Researcher: The target is the Toprim domain of DNA topoisomerase 1 from Streptomyces coelicolor, and the site is a patch of helices and loops. The binder is a 93-residue minibinder.

Target sequence: RRLVIVESPAKAKTIKGYLGPGYVVEASVGHIRDLPSGAAEVPEKYTGEVRRLGVDVEHDFQPIYVVNADKKSQVKKLKDLLKESDELFLATDEDREGEAIAWHLQEVLKPKIPVKRMVFHEIT

Starting binder: QSPGEFFKIYRENAKEVLKEAKEYYGDDPEMAKKAKDAVNALGVDIVRKHPYGMLLDYKSVRLEGDKIVLKYSYNGKDYTATVDIITNEVIIQ

Here is the predicted structure of the unmutated complex.
Amino acid sequence: RRLVIVESPAKAKTIKGYLGPGYVVEASVGHIRDLPSGAAEVPEKYTGEVRRLGVDVEHDFQPIYVVNADKKSQVKKLKDLLKESDELFLATDEDREGEAIAWHLQEVLKPKIPVKRMVFHEIT
Amino acid sequence: QSPGEFFKIYRENAKEVLKEAKEYYGDDPEMAKKAKDAVNALGVDIVRKHPYGMLLDYKSVRLEGDKIVLKYSYNGKDYTATVDIITNEVIIQ
């Protein structure tokens, strides 16, 4: 089984019709990570000023990225699909924003299977 | 470009800005602290405005009077971020 992740539900529908059986196509649905809205969203391992700010000023302003609350169910769905997959394809656009989305997806999902970028030539 | 590279470059160049601020304020420890706090406040507000740091491209950071002025782009759009050392107020335009 091959899992394909795209940016949006509309793109997922288009690509799913194109690929056929053996592929599961799913959308990331917008921004999957962002800065915490408050201290309650910050992971317990972060304390003090880093917890308060959501940014590690002492380590080159490294942001504390958290999965958006409204994306947690989608992330769980993607992780469950990934467990049953032999390969992962990241089919985000081939621009800097698409590469950033692909990077955030890999950081959240932490896949243990082969991961590849998938390129679709102009579909629309 | 990996996440955080913008902020590594910013921190390195900000060290030179802090040296210039020290000369500008005449070795005043309170103003040295305010300048350092301003560098940090500016960096924090950039992170908060632009969640995908790999889309940031550094251009310059300069001391202009009582202000630290950072020029950069985010996803191809140009921005100027200014922090007032006296007040630590940040403006991003």

How do they meet?

Modeller: All structures and binding effects here are predicted rather than measured. The binder's first two helices lie against target residues including L35, V57 and F61. The following loop reaches target H31, Y65 and the helix spanning R96 to H104.

Researcher: If the binder carries D45R, K49E and G53T, does binding get stronger?

Modeller: Yes, it is predicted to get much stronger. In the loop, glycine only grazes target Y65, whereas threonine hydrogen-bonds to it through the backbone and rests on target P63. Positions 45 and 49, in helix 2, make no lasting contact before or after. Threonine may steady the loop, but this trial cannot apportion credit. All three mutations enter the template, our running best design.

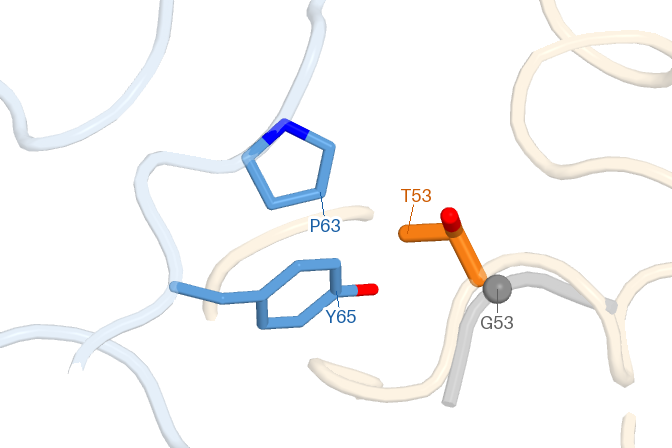
G53T beside target P63 and Y65, with the old side chain gray, the new one orange and target residues blue. Only one of the repeated predictions is pictured each time, with dashes for its possible hydrogen bonds; the discussion ignores those that don't recur across predictions.

Researcher: Does R48L reduce affinity?

Modeller: No, predicted affinity seems steady, so the template stays. This helix 2 arginine hydrogen-bonds to the backbone of target L53, while leucine just brushes target L35, L53 and V55. The bond appears dispensable.

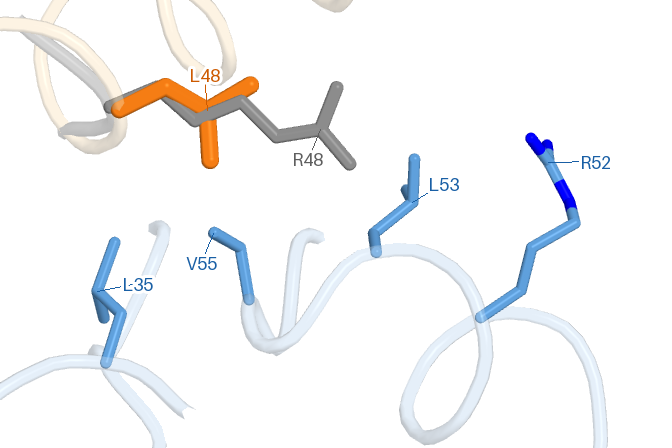
R48L with target L35, R52, L53 and V55.

Researcher: What do P3W, Y52F and T53W together do to binding?

Modeller: Decline, and a large predicted one. Among these loop residues, W3 still meets target W103, and F52 keeps tyrosine's contacts with target H31, A100 and H104. W53 adds target Q62, though some packing disappears elsewhere. Tryptophan's bulk or the missing hydroxyl could be responsible.

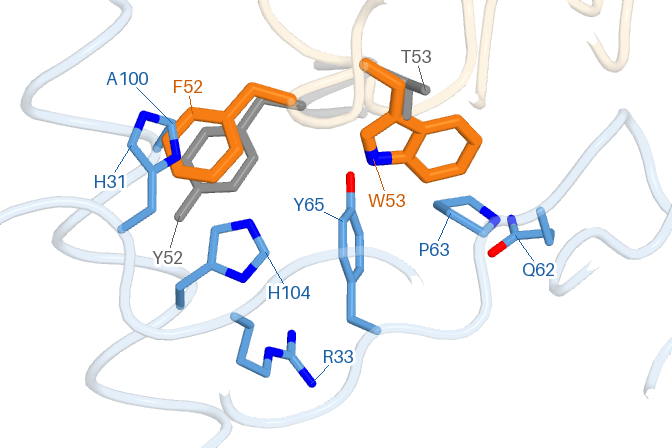
Y52F and T53W among target H31, Q62, P63, Y65, A100 and H104.

Researcher: Suppose G43Q is introduced. What happens?

Modeller: Binding is expected to weaken sharply. The helix 2 glycine sits just against target F61, and with glutamine no reliable bound arrangement emerges. There may be no room for a long side chain.

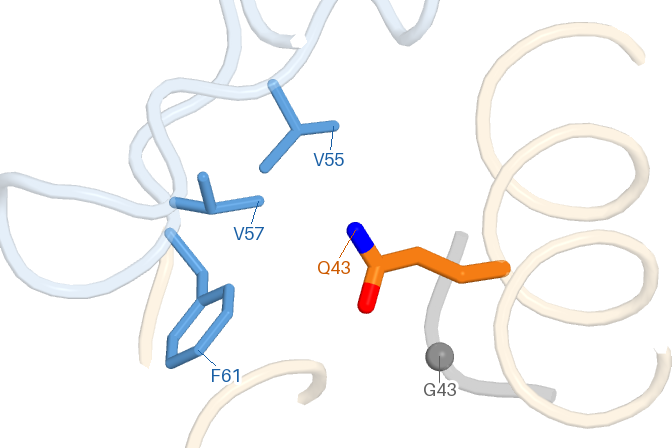
G43Q near target V55, V57 and F61.

Researcher: How does a variant with E16D, M54A and L55F rank against the template?

Modeller: Far below it in predicted binding. In the loop, A54 keeps the backbone hydrogen bond to target R96 but loses methionine's packing against target A100 and W103. F55 retains leucine's partners and adds a backbone bond to R96, while position 16 in helix 1 stays off the interface. Lost nonpolar contact is a plausible cause, though not an isolated one.

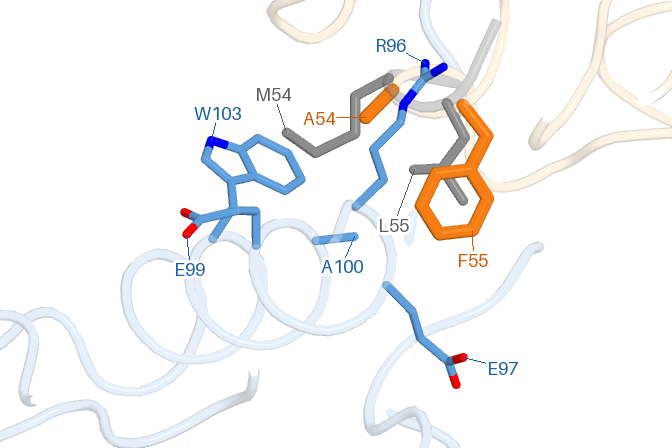
M54A and L55F with target R96, E97, A100 and W103.

Researcher: Is Y52G an upgrade or a downgrade?

Modeller: A large predicted downgrade. Glycine removes the ring lying against target H31, A100 and H104, and the binder can no longer be placed with confidence. A looser loop may compound the loss.

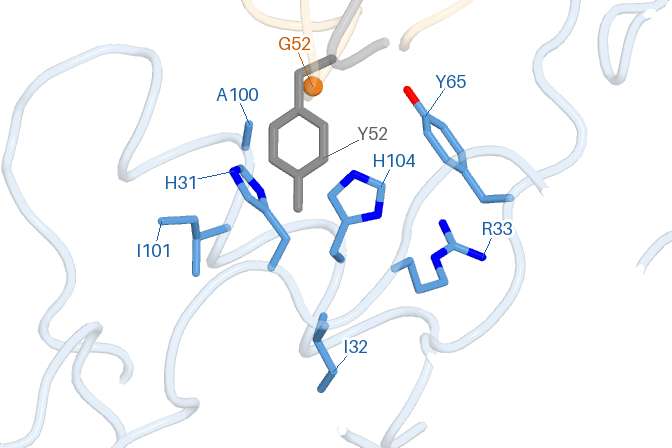
Y52G with target H31, Y65, A100 and H104.

Researcher: If the binder carries I86P, does it bind more strongly?

Modeller: No, modelled binding stays about the same, and the mutation is not kept. Neither residue at this loop position holds a contact with the target.

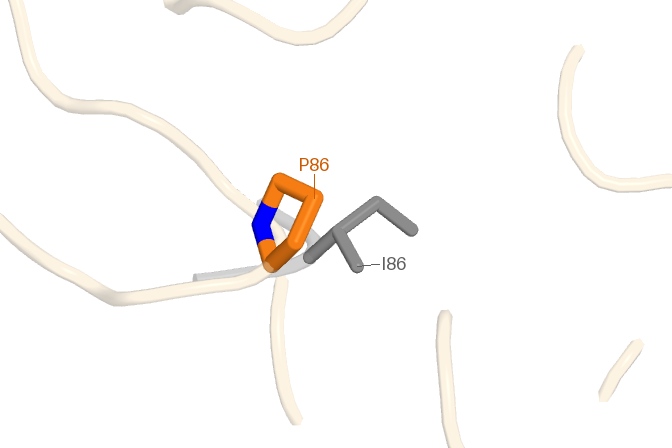
I86P, with no target residue close enough to draw.

Researcher: Does Y52D reduce affinity?

Modeller: Yes, predicted affinity seems to decrease. Aspartate only skims target H31, Y65, A100 and H104. A short, charged side chain probably cannot cover the surface that tyrosine does.

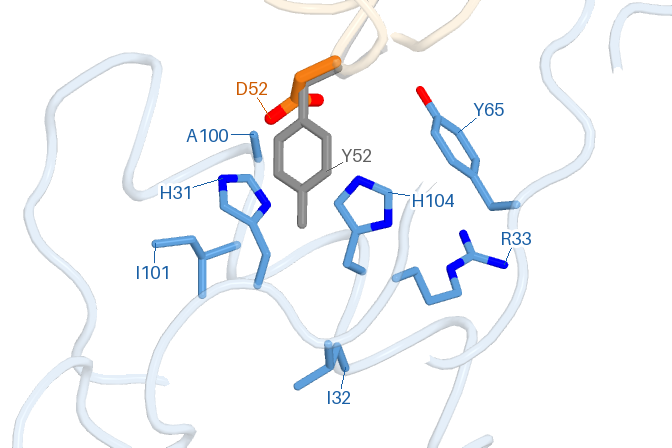
Y52D with target H31, Y65, A100 and H104.

Researcher: What is the binding consequence of D57Q?

Modeller: None, or nearly none, as predicted. The strand 1 aspartate forms a salt bridge with target R96, whereas glutamine simply leans against it. Binder N75 gains a hydrogen bond to target E97, which may compensate. The template keeps aspartate.

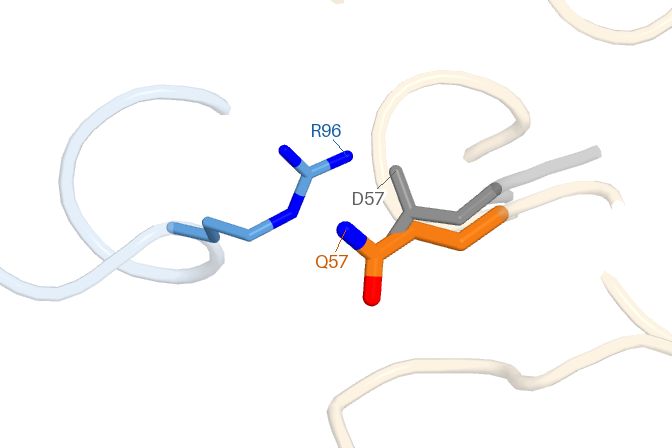
D57Q beside target R96.

Researcher: Suppose the mutation is R48V. What happens to binding?

Modeller: It probably weakens, by the prediction. Valine loses the bond to target L53 and only grazes target L35. Leucine loses that bond harmlessly, so valine's shorter reach or its poorer fit to a helix is the likelier cause.

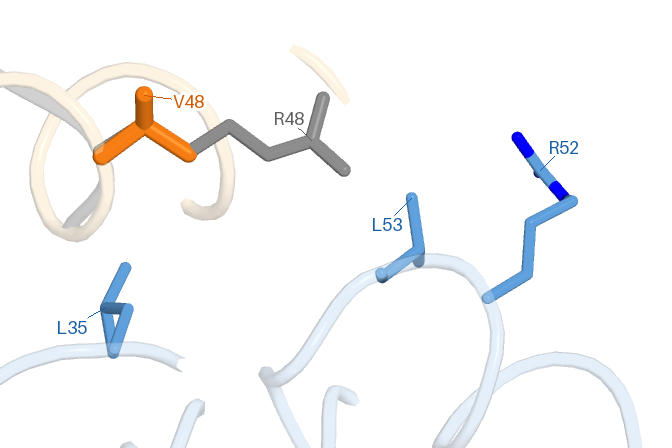
R48V with target L35, R52 and L53.

Researcher: Where do N40D, L55Y and N75D together rank?

Modeller: Far below the template in computed binding. Position 40 in helix 2 still meets target V57, while loop residue 75 loses its faint touch on target R96 and E97. Y55 gains hydrogen bonds to target H31 and R96 but leaves target A100, and binder Y52 loses target A100 and H104. The new ring may displace Y52, though the added charges could also matter.

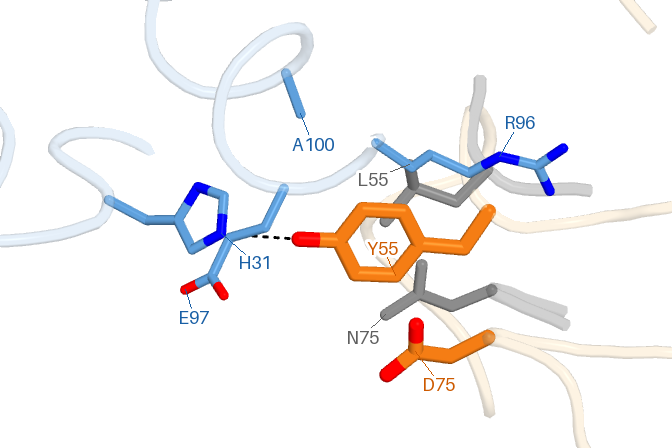
L55Y and N75D with target H31, R96, E97 and A100.

Researcher: Is L55A an upgrade or a downgrade?

Modeller: A slight predicted upgrade, and it joins the template. Leucine touches target R96, E97 and A100, and alanine only R96. Binder T53 loses its hold on target P63 and Y65, but binder Y52 gains contact with Y65 and a hydrogen bond to the backbone of target R33. A smaller neighbour may let the tyrosine settle better.

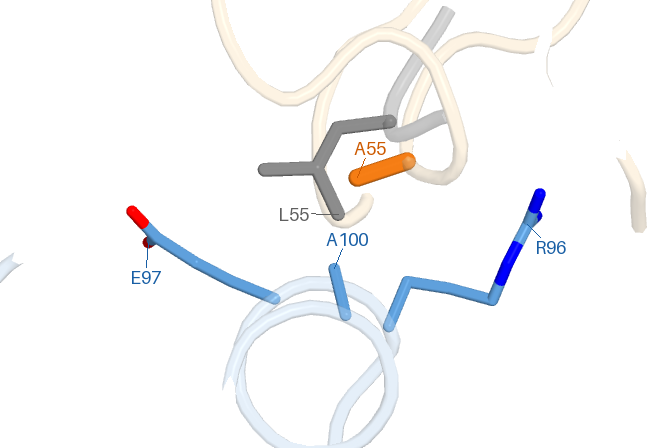
L55A with target R96, E97 and A100.

Researcher: With N40F, M54L and N75D, does binding get stronger?

Modeller: No, it is predicted to weaken greatly. F40 trades target V57 for F61, and L54 keeps methionine's contacts. In this template, binder N75 hydrogen-bonds to target D95 and the backbone of R96 and E97. Aspartate keeps the backbone bonds but puts negative charge beside D95 and E97. Repulsion is plausible, although the other mutations may contribute.

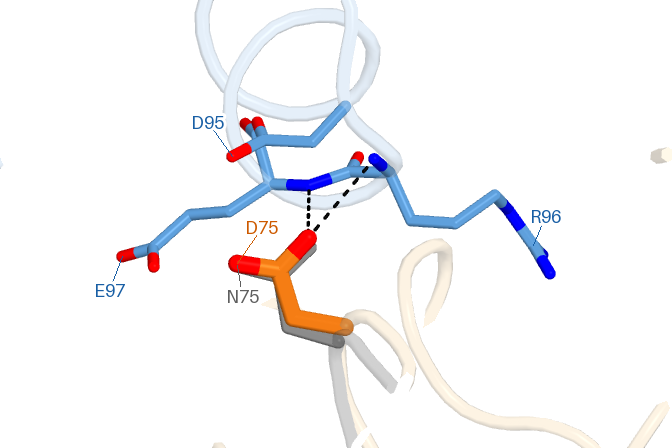
N75D with target D95, R96 and E97.

Researcher: Does Q1V lower affinity?

Modeller: No, computed affinity seems steady, and the template stands. At the binder's tip, glutamine has no stable partner in this template, and valine scarcely reaches target R96.

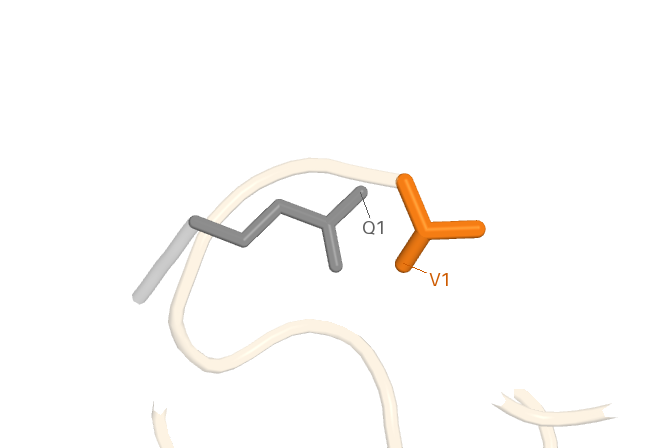
Q1V, with the old binder laid onto the new pose and no target residue close enough to draw.

Researcher: What verdict describes the effect of Y52H?

Modeller: Decline, in predicted binding. Histidine hydrogen-bonds to target H31 and H104, but gives up tyrosine's packing against target R33, Y65, A100 and I101 and its bonds to the backbone of I32 and R33. The smaller ring apparently fills this pocket less well.

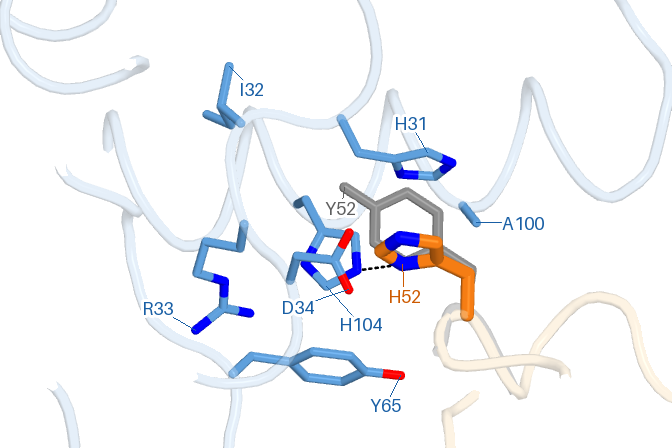
Y52H among target H31, I32, R33, D34, Y65, A100 and H104.

Researcher: Suppose S2P is introduced. What happens?

Modeller: Binding is expected to improve slightly, so it enters the template. Neither residue at this loop position has a steady target contact. Binder R11 gains packing against target F61, but the contacts offer no clear explanation.

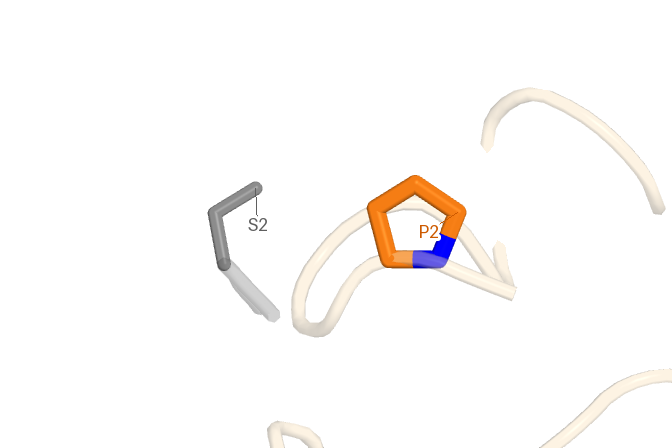
S2P, with the old binder laid onto the new pose and no target residue close enough to draw.

Researcher: Which design is best overall?

Modeller: The one carrying S2P, D45R, K49E, G53T and L55A. It is predicted to bind far better than the start, with a confidently modelled interface.

Final binder: QPPGEFFKIYRENAKEVLKEAKEYYGDDPEMAKKAKDAVNALGVRIVREHPYTMALDYKSVRLEGDKIVLKYSYNGKDYTATVDIITNEVIIQ

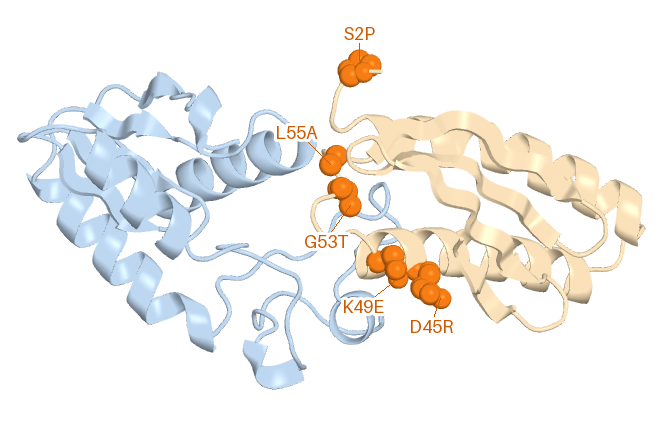
The final complex, with the target pale blue, the binder pale orange and side chains that differ from the start as orange spheres.

Researcher: What does this target want from a binder?

Modeller: The predictions favor a largely nonpolar helical face, with binder F7, Y10, V44 and V47 covering target F61 and its surroundings. They favor glycine over glutamine at binder position 43, and arginine or leucine over valine at 48.

In the binder's loop they favor tyrosine at 52, between target H31, Y65, A100 and H104, where glycine, aspartate and histidine all fare worse. Small alanine has a slight edge at 55. Threonine at 53, methionine at 54 against target W103, and neutral asparagine at 75 also look suitable, though that evidence comes from combined mutations. The salt bridge from binder D57 appears optional. The predictions argue against shrinking Y52 and, more tentatively, against crowding its loop with large rings or placing negative charge beside target D95 and E97.